The target was a RelE/StbE family addiction module toxin from Treponema pedis.

Target sequence: MTVVLTNAAKKNLKALDKTAAKEIIKYLREIERLENPKIKGKSLKGNLSGLWRYRVMNYRILCRILEDKMIIYVIKIGHRKDVYSRIPVQV

Starting minibinder: EEDLWDKAEKMSLKEVGKLISKYIRKLKKTKDPDEADELFANILVVLAGSEESSEKDPKAEKKFGKIAKKLLKKLFKNNEEALKFFQ

The two are predicted to dock like this:
Amino acid sequence: MTVVLTNAAKKNLKALDKTAAKEIIKYLREIERLENPKIKGKSLKGNLSGLWRYRVMNYRILCRILEDKMIIYVIKIGHRKDVYSRIPVQV
Amino acid sequence: EEDLWDKAEKMSLKEVGKLISKYIRKLKKTKDPDEADELFANILVVLAGSEESSEKDPKAEKKFGKIAKKLLKKLFKNNEEALKFFQ
Repeated sequence: MTVVLTNAAKKNLKALDKTAAKEIIKYLREIERLENPKIKGKSLKGNLSGLWRYRVMNYRILCRILEDKMIIYVIKIGHRKDVYSRIPVQV
Repeated sequence: EEDLWDKAEKMSLKEVGKLISKYIRKLKKTKDPDEADELFANILVVLAGSEESSEKDPKAEKKFGKIAKKLLKKLFKNNEEALKFFQ
């Protein structure tokens, strides 16, 4: 599979500190090497089932997986600021 | 200051619909490809955050599904590149 970042995702990545950016890039490279990228992360449900969500540290990565084209589009990287105010996150 | 994904998790479905409709209208008008990419990504993130929030209540999940379907139809009708992205 080939990971491709949209312009929005590139902007997100550039805005992160170096440590967070390195961990996210490392995770995306691991996903590229998987025969099935869907063994990690979680599908969104219903009309959004073409979208896939990964978690790296306090970050969420929204992707579109196109298995027939061998492409994973990274749409956006979001940061969770306050974990203690939420129900435990499931990966 | 607060991340859009986190905001979307806290928004009501009415607020989500209003915000996404605003983004779709801006997306239709914009000539700037960088702005278009950002608006499209924001629409999907708001839907993703709202979907995550709705998972905890079966009634909320059904309401979200109905609204998400309507909003995606509106997006695809008004944006061929968005439609191609999902095909």

Every structure and binding outcome here was computed, not measured.

The first mutant combined E to Y at position 9, in helix 1, with E to Y at position 51, in helix 3. E9 had formed a salt bridge with target R60, while E51 had touched target L44, L48, R53 and the K45 backbone. Predicted affinity improved, and this mutant became the template for further replacements. Y9 lay against target R80 and Y51 against target L44 and K45, suggesting that aromatic packing repaid the lost salt bridges, though neither tyrosine could be credited alone.

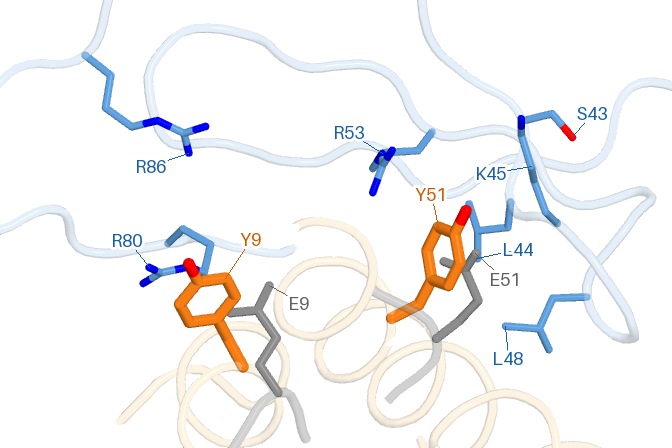
E to Y at positions 9 and 51 near target L44, K45 and R80, with old side chains gray, new ones orange and target residues blue. Each close-up shows one of several predicted models, with close polar atoms joined by dashes; some don't hold up in repeat predictions, and the text doesn't count them.

Next came W to T at position 5 and K to T at position 69. W5, in helix 1, had contacted target R53, R60, L62, G78 and R80, and K69, in helix 4, target N47. The predicted consequence was greatly weakened binding, and the template stayed. No reliable pose emerged. Threonine probably could not cover the surface that tryptophan had, although position 69 may have contributed.

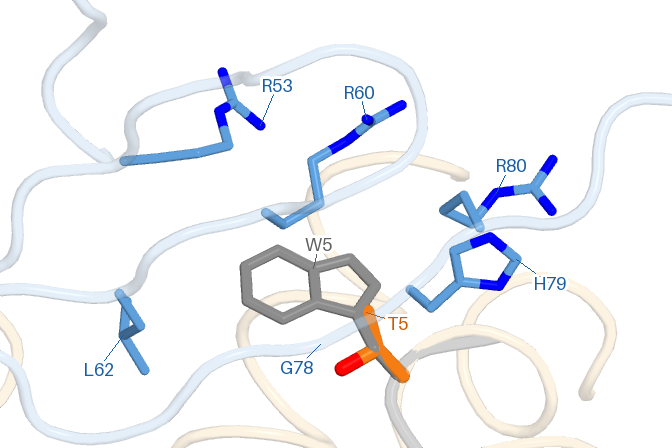
W to T at position 5, overlaid on the template's pose, with target R53, R60, L62 and R80.

D to N at position 34 and D to E at position 37 changed helix 3 residues that had no consistent target contact in the template. The pair rendered the binder more potent in the model and was carried forward. N34 made no lasting contact, E37 only grazed target N7, and binder E55 lost its salt bridge to target K42, so the contacts did little to explain the gain.

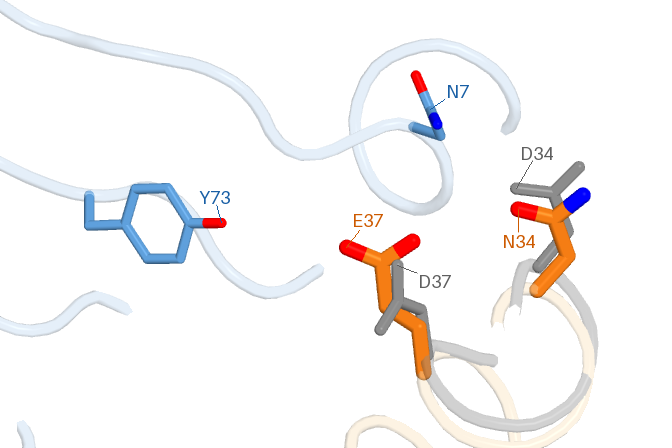
D to N at position 34 and D to E at position 37, with target N7 and Y73.

G to Q at position 65 added a side chain in helix 4, where glycine had just brushed target N47. Computed affinity improved, making this the new template. Q65 rested against target G46 and hydrogen-bonded to N47 and the backbones of K45 and N47. An amide can both donate and accept hydrogen bonds, which likely suited this target loop.

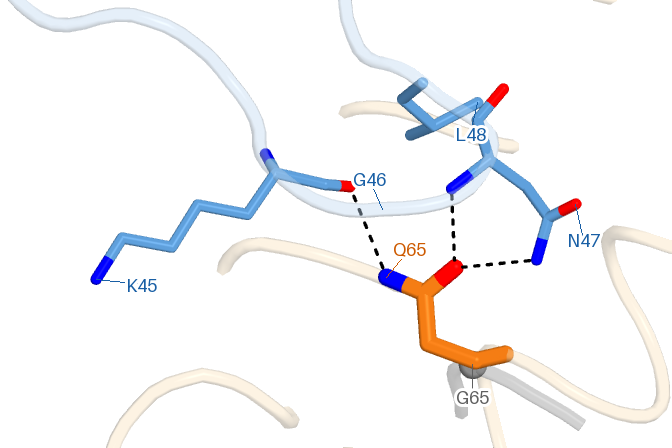
G to Q at position 65, with target K45, G46 and N47.

D to E at position 6 was paired with F to K at position 86. D6, in helix 1, had a salt bridge to target R80 and a hydrogen bond to the K81 backbone, while F86, in helix 5, lay against target L51. The modelled consequence was roughly preserved binding, and the template was kept. E6 reproduced the aspartate's contacts, while K86 merely skimmed target R64. A new salt bridge from binder E52 to target R80 may have offset the lost packing.

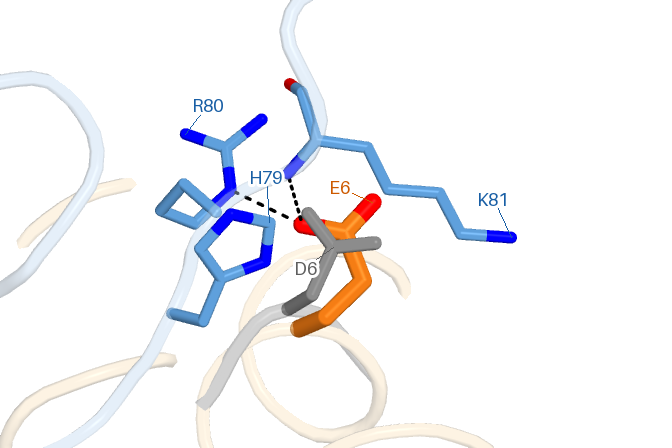
D to E at position 6, with target H79, R80 and K81.

In helix 3, L to I at position 47 and E to F at position 55 replaced a leucine touching target L48 and a glutamate paired with target R53. They rendered the binder far less potent in the prediction and were dropped. The mutant could not be placed with confidence. Either the lost charge pair or isoleucine's branching close to the helix backbone could have been responsible.

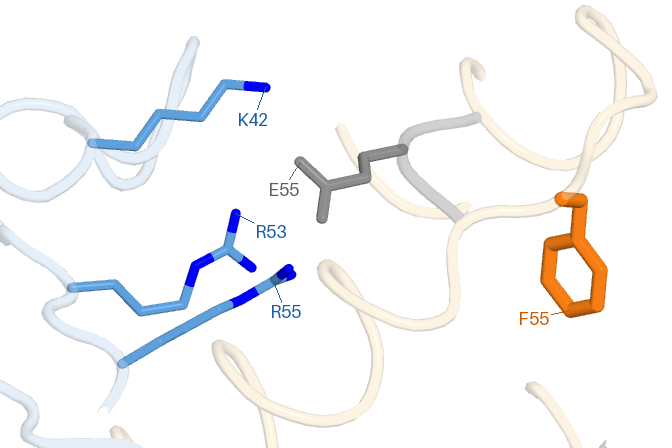
E to F at position 55, overlaid on the template's pose, with target K42, R53 and R55.

V to A at position 45 shortened a helix 3 side chain that leaned on target K76. Predicted affinity fell far below the template's, so valine stayed. A45 still touched K76, while binder W5 lost target R53 and gained I61. Valine's bulk perhaps helped seat the helix, but these modest shifts did not clearly explain so large a loss.

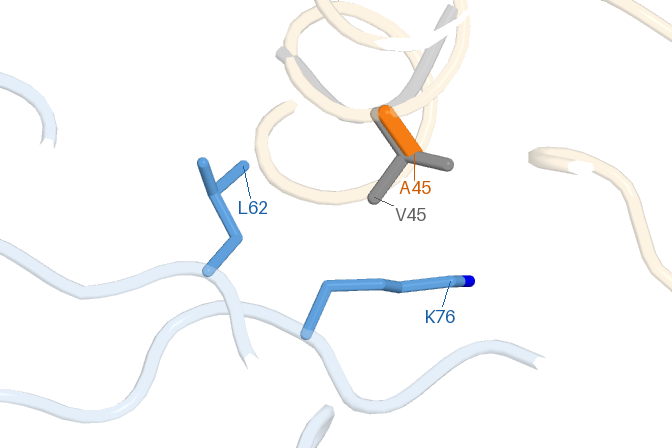
V to A at position 45, with target L62 and K76.

E to Y at position 37 replaced a glutamate that, in the current template, touched target N7 and hydrogen-bonded to its backbone. The computed consequence was much weaker binding, and E37 was retained. Y37 found no steady partner, suggesting that a rigid ring could not reproduce the flexible carboxylate's hydrogen bond.

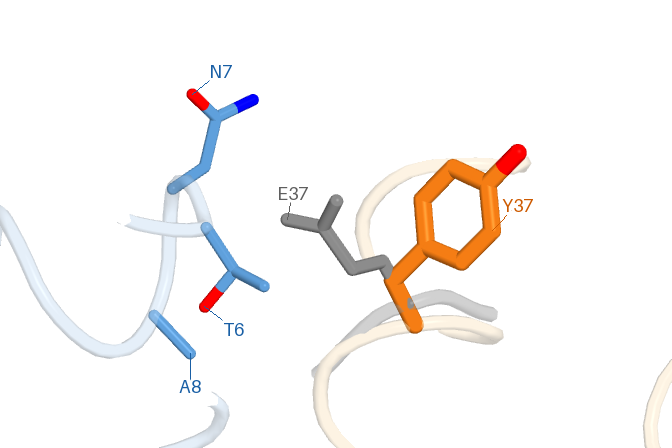
E to Y at position 37, with target T6, N7 and A8.

L to W at position 44 enlarged a helix 3 residue that sat against target I75. This left the binder far less potent in the model, and leucine was kept. W44 met target L48 and L51 instead, while binder F86 lost target L51 and binder F85 lost its backbone hydrogen bond to target R64. The large ring seemingly crowded helix 5 away from its contacts.

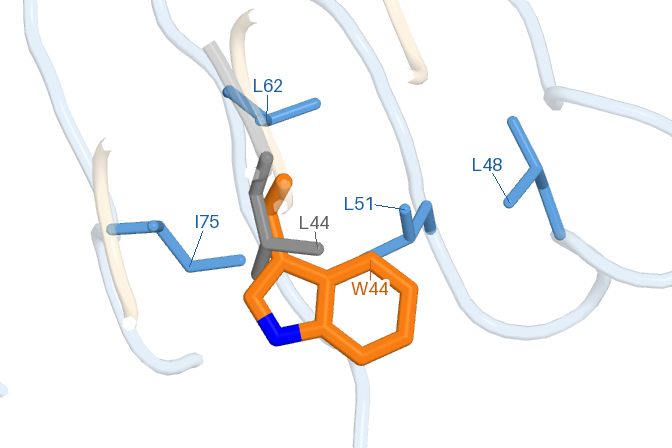
L to W at position 44, with target L48, L51 and I75.

E to D at position 52 shortened the helix 3 acid paired with target R60. Expected affinity diminished sharply, and the template stood. D52 formed salt bridges with both target R53 and R60, but binder D6 lost its hydrogen bond to the target K81 backbone. The shorter reach may have shifted the binder, so that an added salt bridge came at a cost elsewhere.

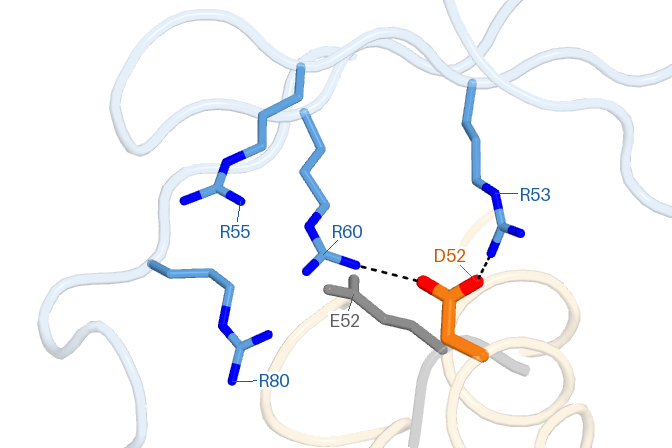
E to D at position 52, with target R53, R60 and R80.

Y to V at position 51 replaced a tyrosine that by now lay across target L44, K45 and L48 and hydrogen-bonded to the K45 backbone. The result was greatly weakened predicted binding, so Y51 remained. V51 reached only target L44. Binder F64 also lost target L48, and binder Q65 lost backbone-mediated hydrogen bonds with target N47. Valine was probably too short to support these neighboring contacts.

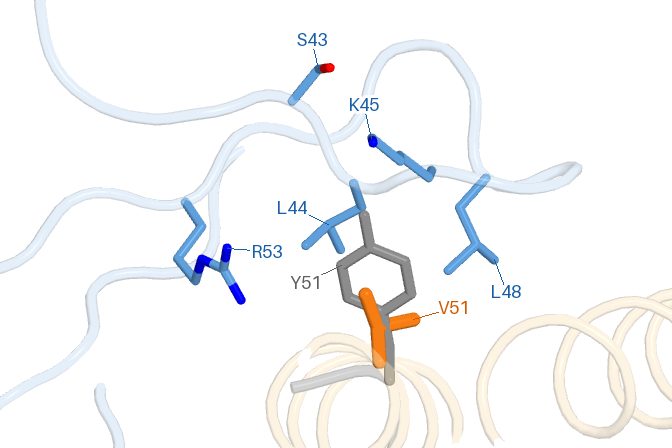
Y to V at position 51, with target L44, K45 and L48.

D to T at position 6 and E to W at position 55 replaced the acids paired with target R80 and R53, respectively. Together they rendered the binder much less potent by computation and were discarded. No dependable pose was found. Removing negative charges that faced arginines was a plausible cause, though the two effects could not be separated.

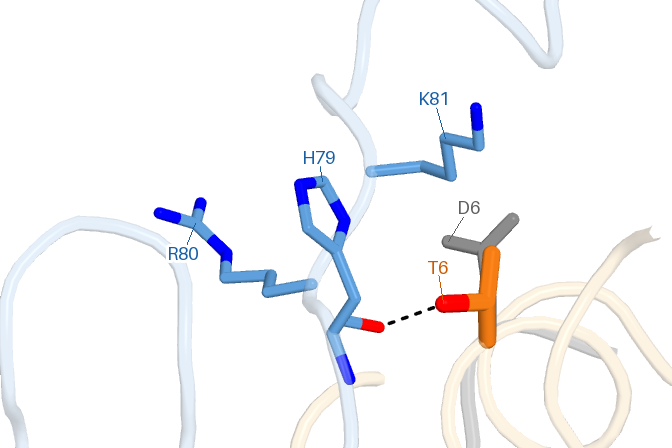
D to T at position 6, with target H79, R80 and K81.

E to D at position 37 came with E to S at position 55, altering the partners of target N7 and R53, respectively. Modelled affinity dropped far below the template's, and neither was adopted. D37 hydrogen-bonded to N7 but no longer to its backbone, and S55 had no stable contact. Helix 1 contacts also changed, with binder W5 losing target G78 and R80. Shorter reach at 37, lost charge at 55, or both may have mattered.

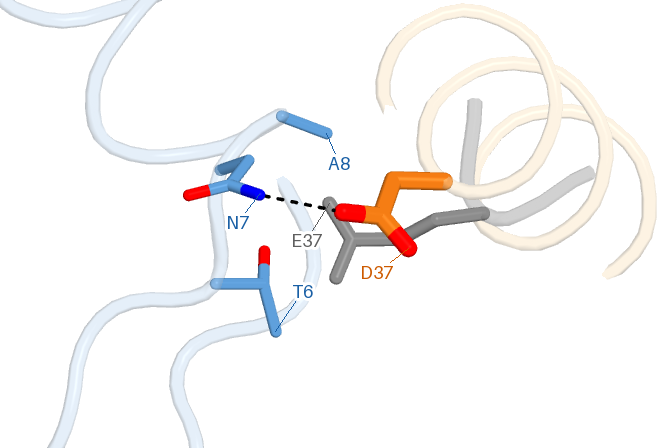
E to D at position 37, with target T6, N7 and A8.

F to Y at position 85 added a hydroxyl to a helix 5 residue that touched target R64 and I75 and hydrogen-bonded to R64 through its backbone. The predicted consequence was essentially preserved binding, and F85 stayed. Y85 exchanged those contacts for a backbone hydrogen bond to target Y73, suggesting that this end of the binder could settle in more than one way.

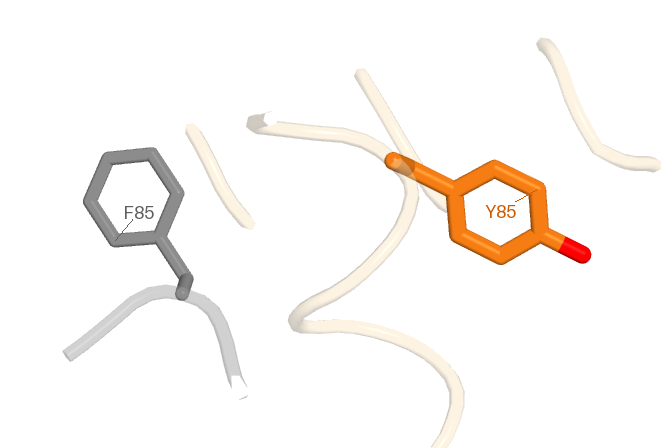
F to Y at position 85, with the template overlaid on the mutant's pose.

Y to E at position 51 and E to K at position 52 changed the tyrosine lying on target L44, K45 and L48 and the acid paired with target R60. The pair made the binder far less potent in the prediction and was set aside. The model gave no trustworthy pose. Lysine may have been repelled by the target's arginines, compounding the loss of the ring.

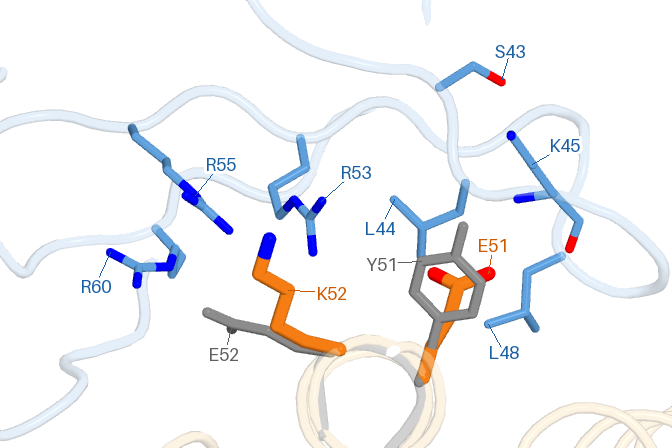
Y to E at position 51 and E to K at position 52, overlaid on the template's pose, with target L44, K45, R53 and R60.

L to S at position 72 put a small polar residue in helix 4, where leucine had rested on target N47. Computed affinity diminished versus the template, and leucine was retained. S72 made no persistent target contact, probably because it was too short to reach the loop.

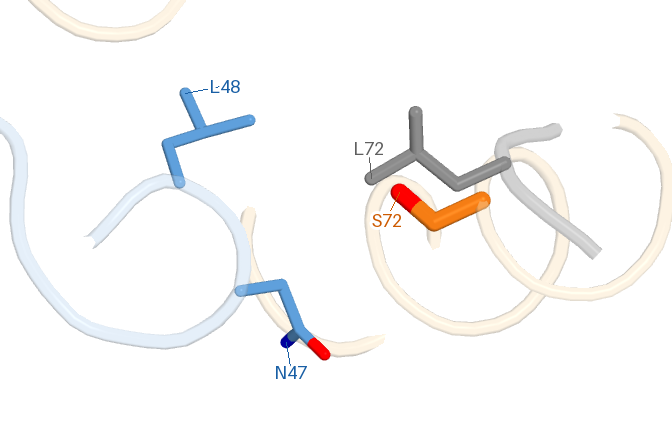
L to S at position 72, with target N47 and L48.

The best design overall carried E to Y at positions 9 and 51, D to N at position 34, D to E at position 37 and G to Q at position 65. Its interface was modelled with confidence, and its predicted binding was far better than the starting design's.

Final sequence: EEDLWDKAYKMSLKEVGKLISKYIRKLKKTKDPNEAEELFANILVVLAGSYESSEKDPKAEKKFQKIAKKLLKKLFKNNEEALKFFQ

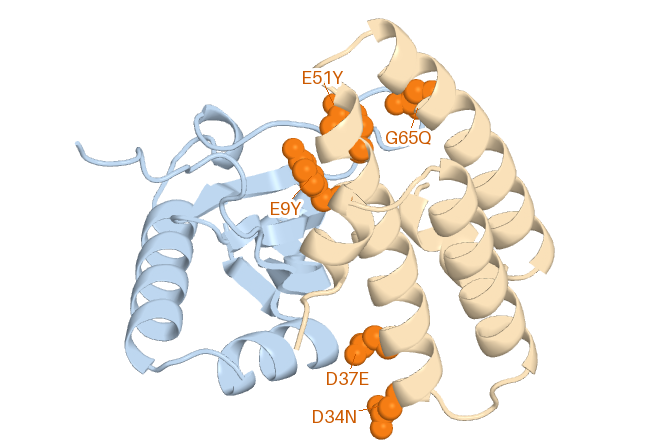
The whole final complex, with the target pale blue, the binder pale orange and side chains that differ from the start as orange spheres.

Against the target's basic surface, the predictions favored a mix of aromatic rings and acids. Binder W5 spread across target R53, R60, L62 and R80, with Y9 also on R80, while binder D6, E38, E52 and E55 paired with target R80, K76, R60 and R53, respectively. Along the target loop from L44 to L48, they favored tyrosine at binder position 51, glutamine at 65 and leucine at 72, with Q65 the only gain traced to a single replacement. They also favored medium-sized hydrophobic residues, binder L44 and V45, against target I75 and K76, and glutamate at 37 reaching the target N7 backbone.

Binder positions 85 and 86 appeared more tolerant, and either acid seemed acceptable at 6. The predictions argued against smaller side chains at 45, 51, 52 and 72 and against large rings at 37 and 44. Mutants that removed W5 or an arginine-facing acid at 6, 52 or 55 also fared much worse, though each carried a second replacement that may have shared the blame.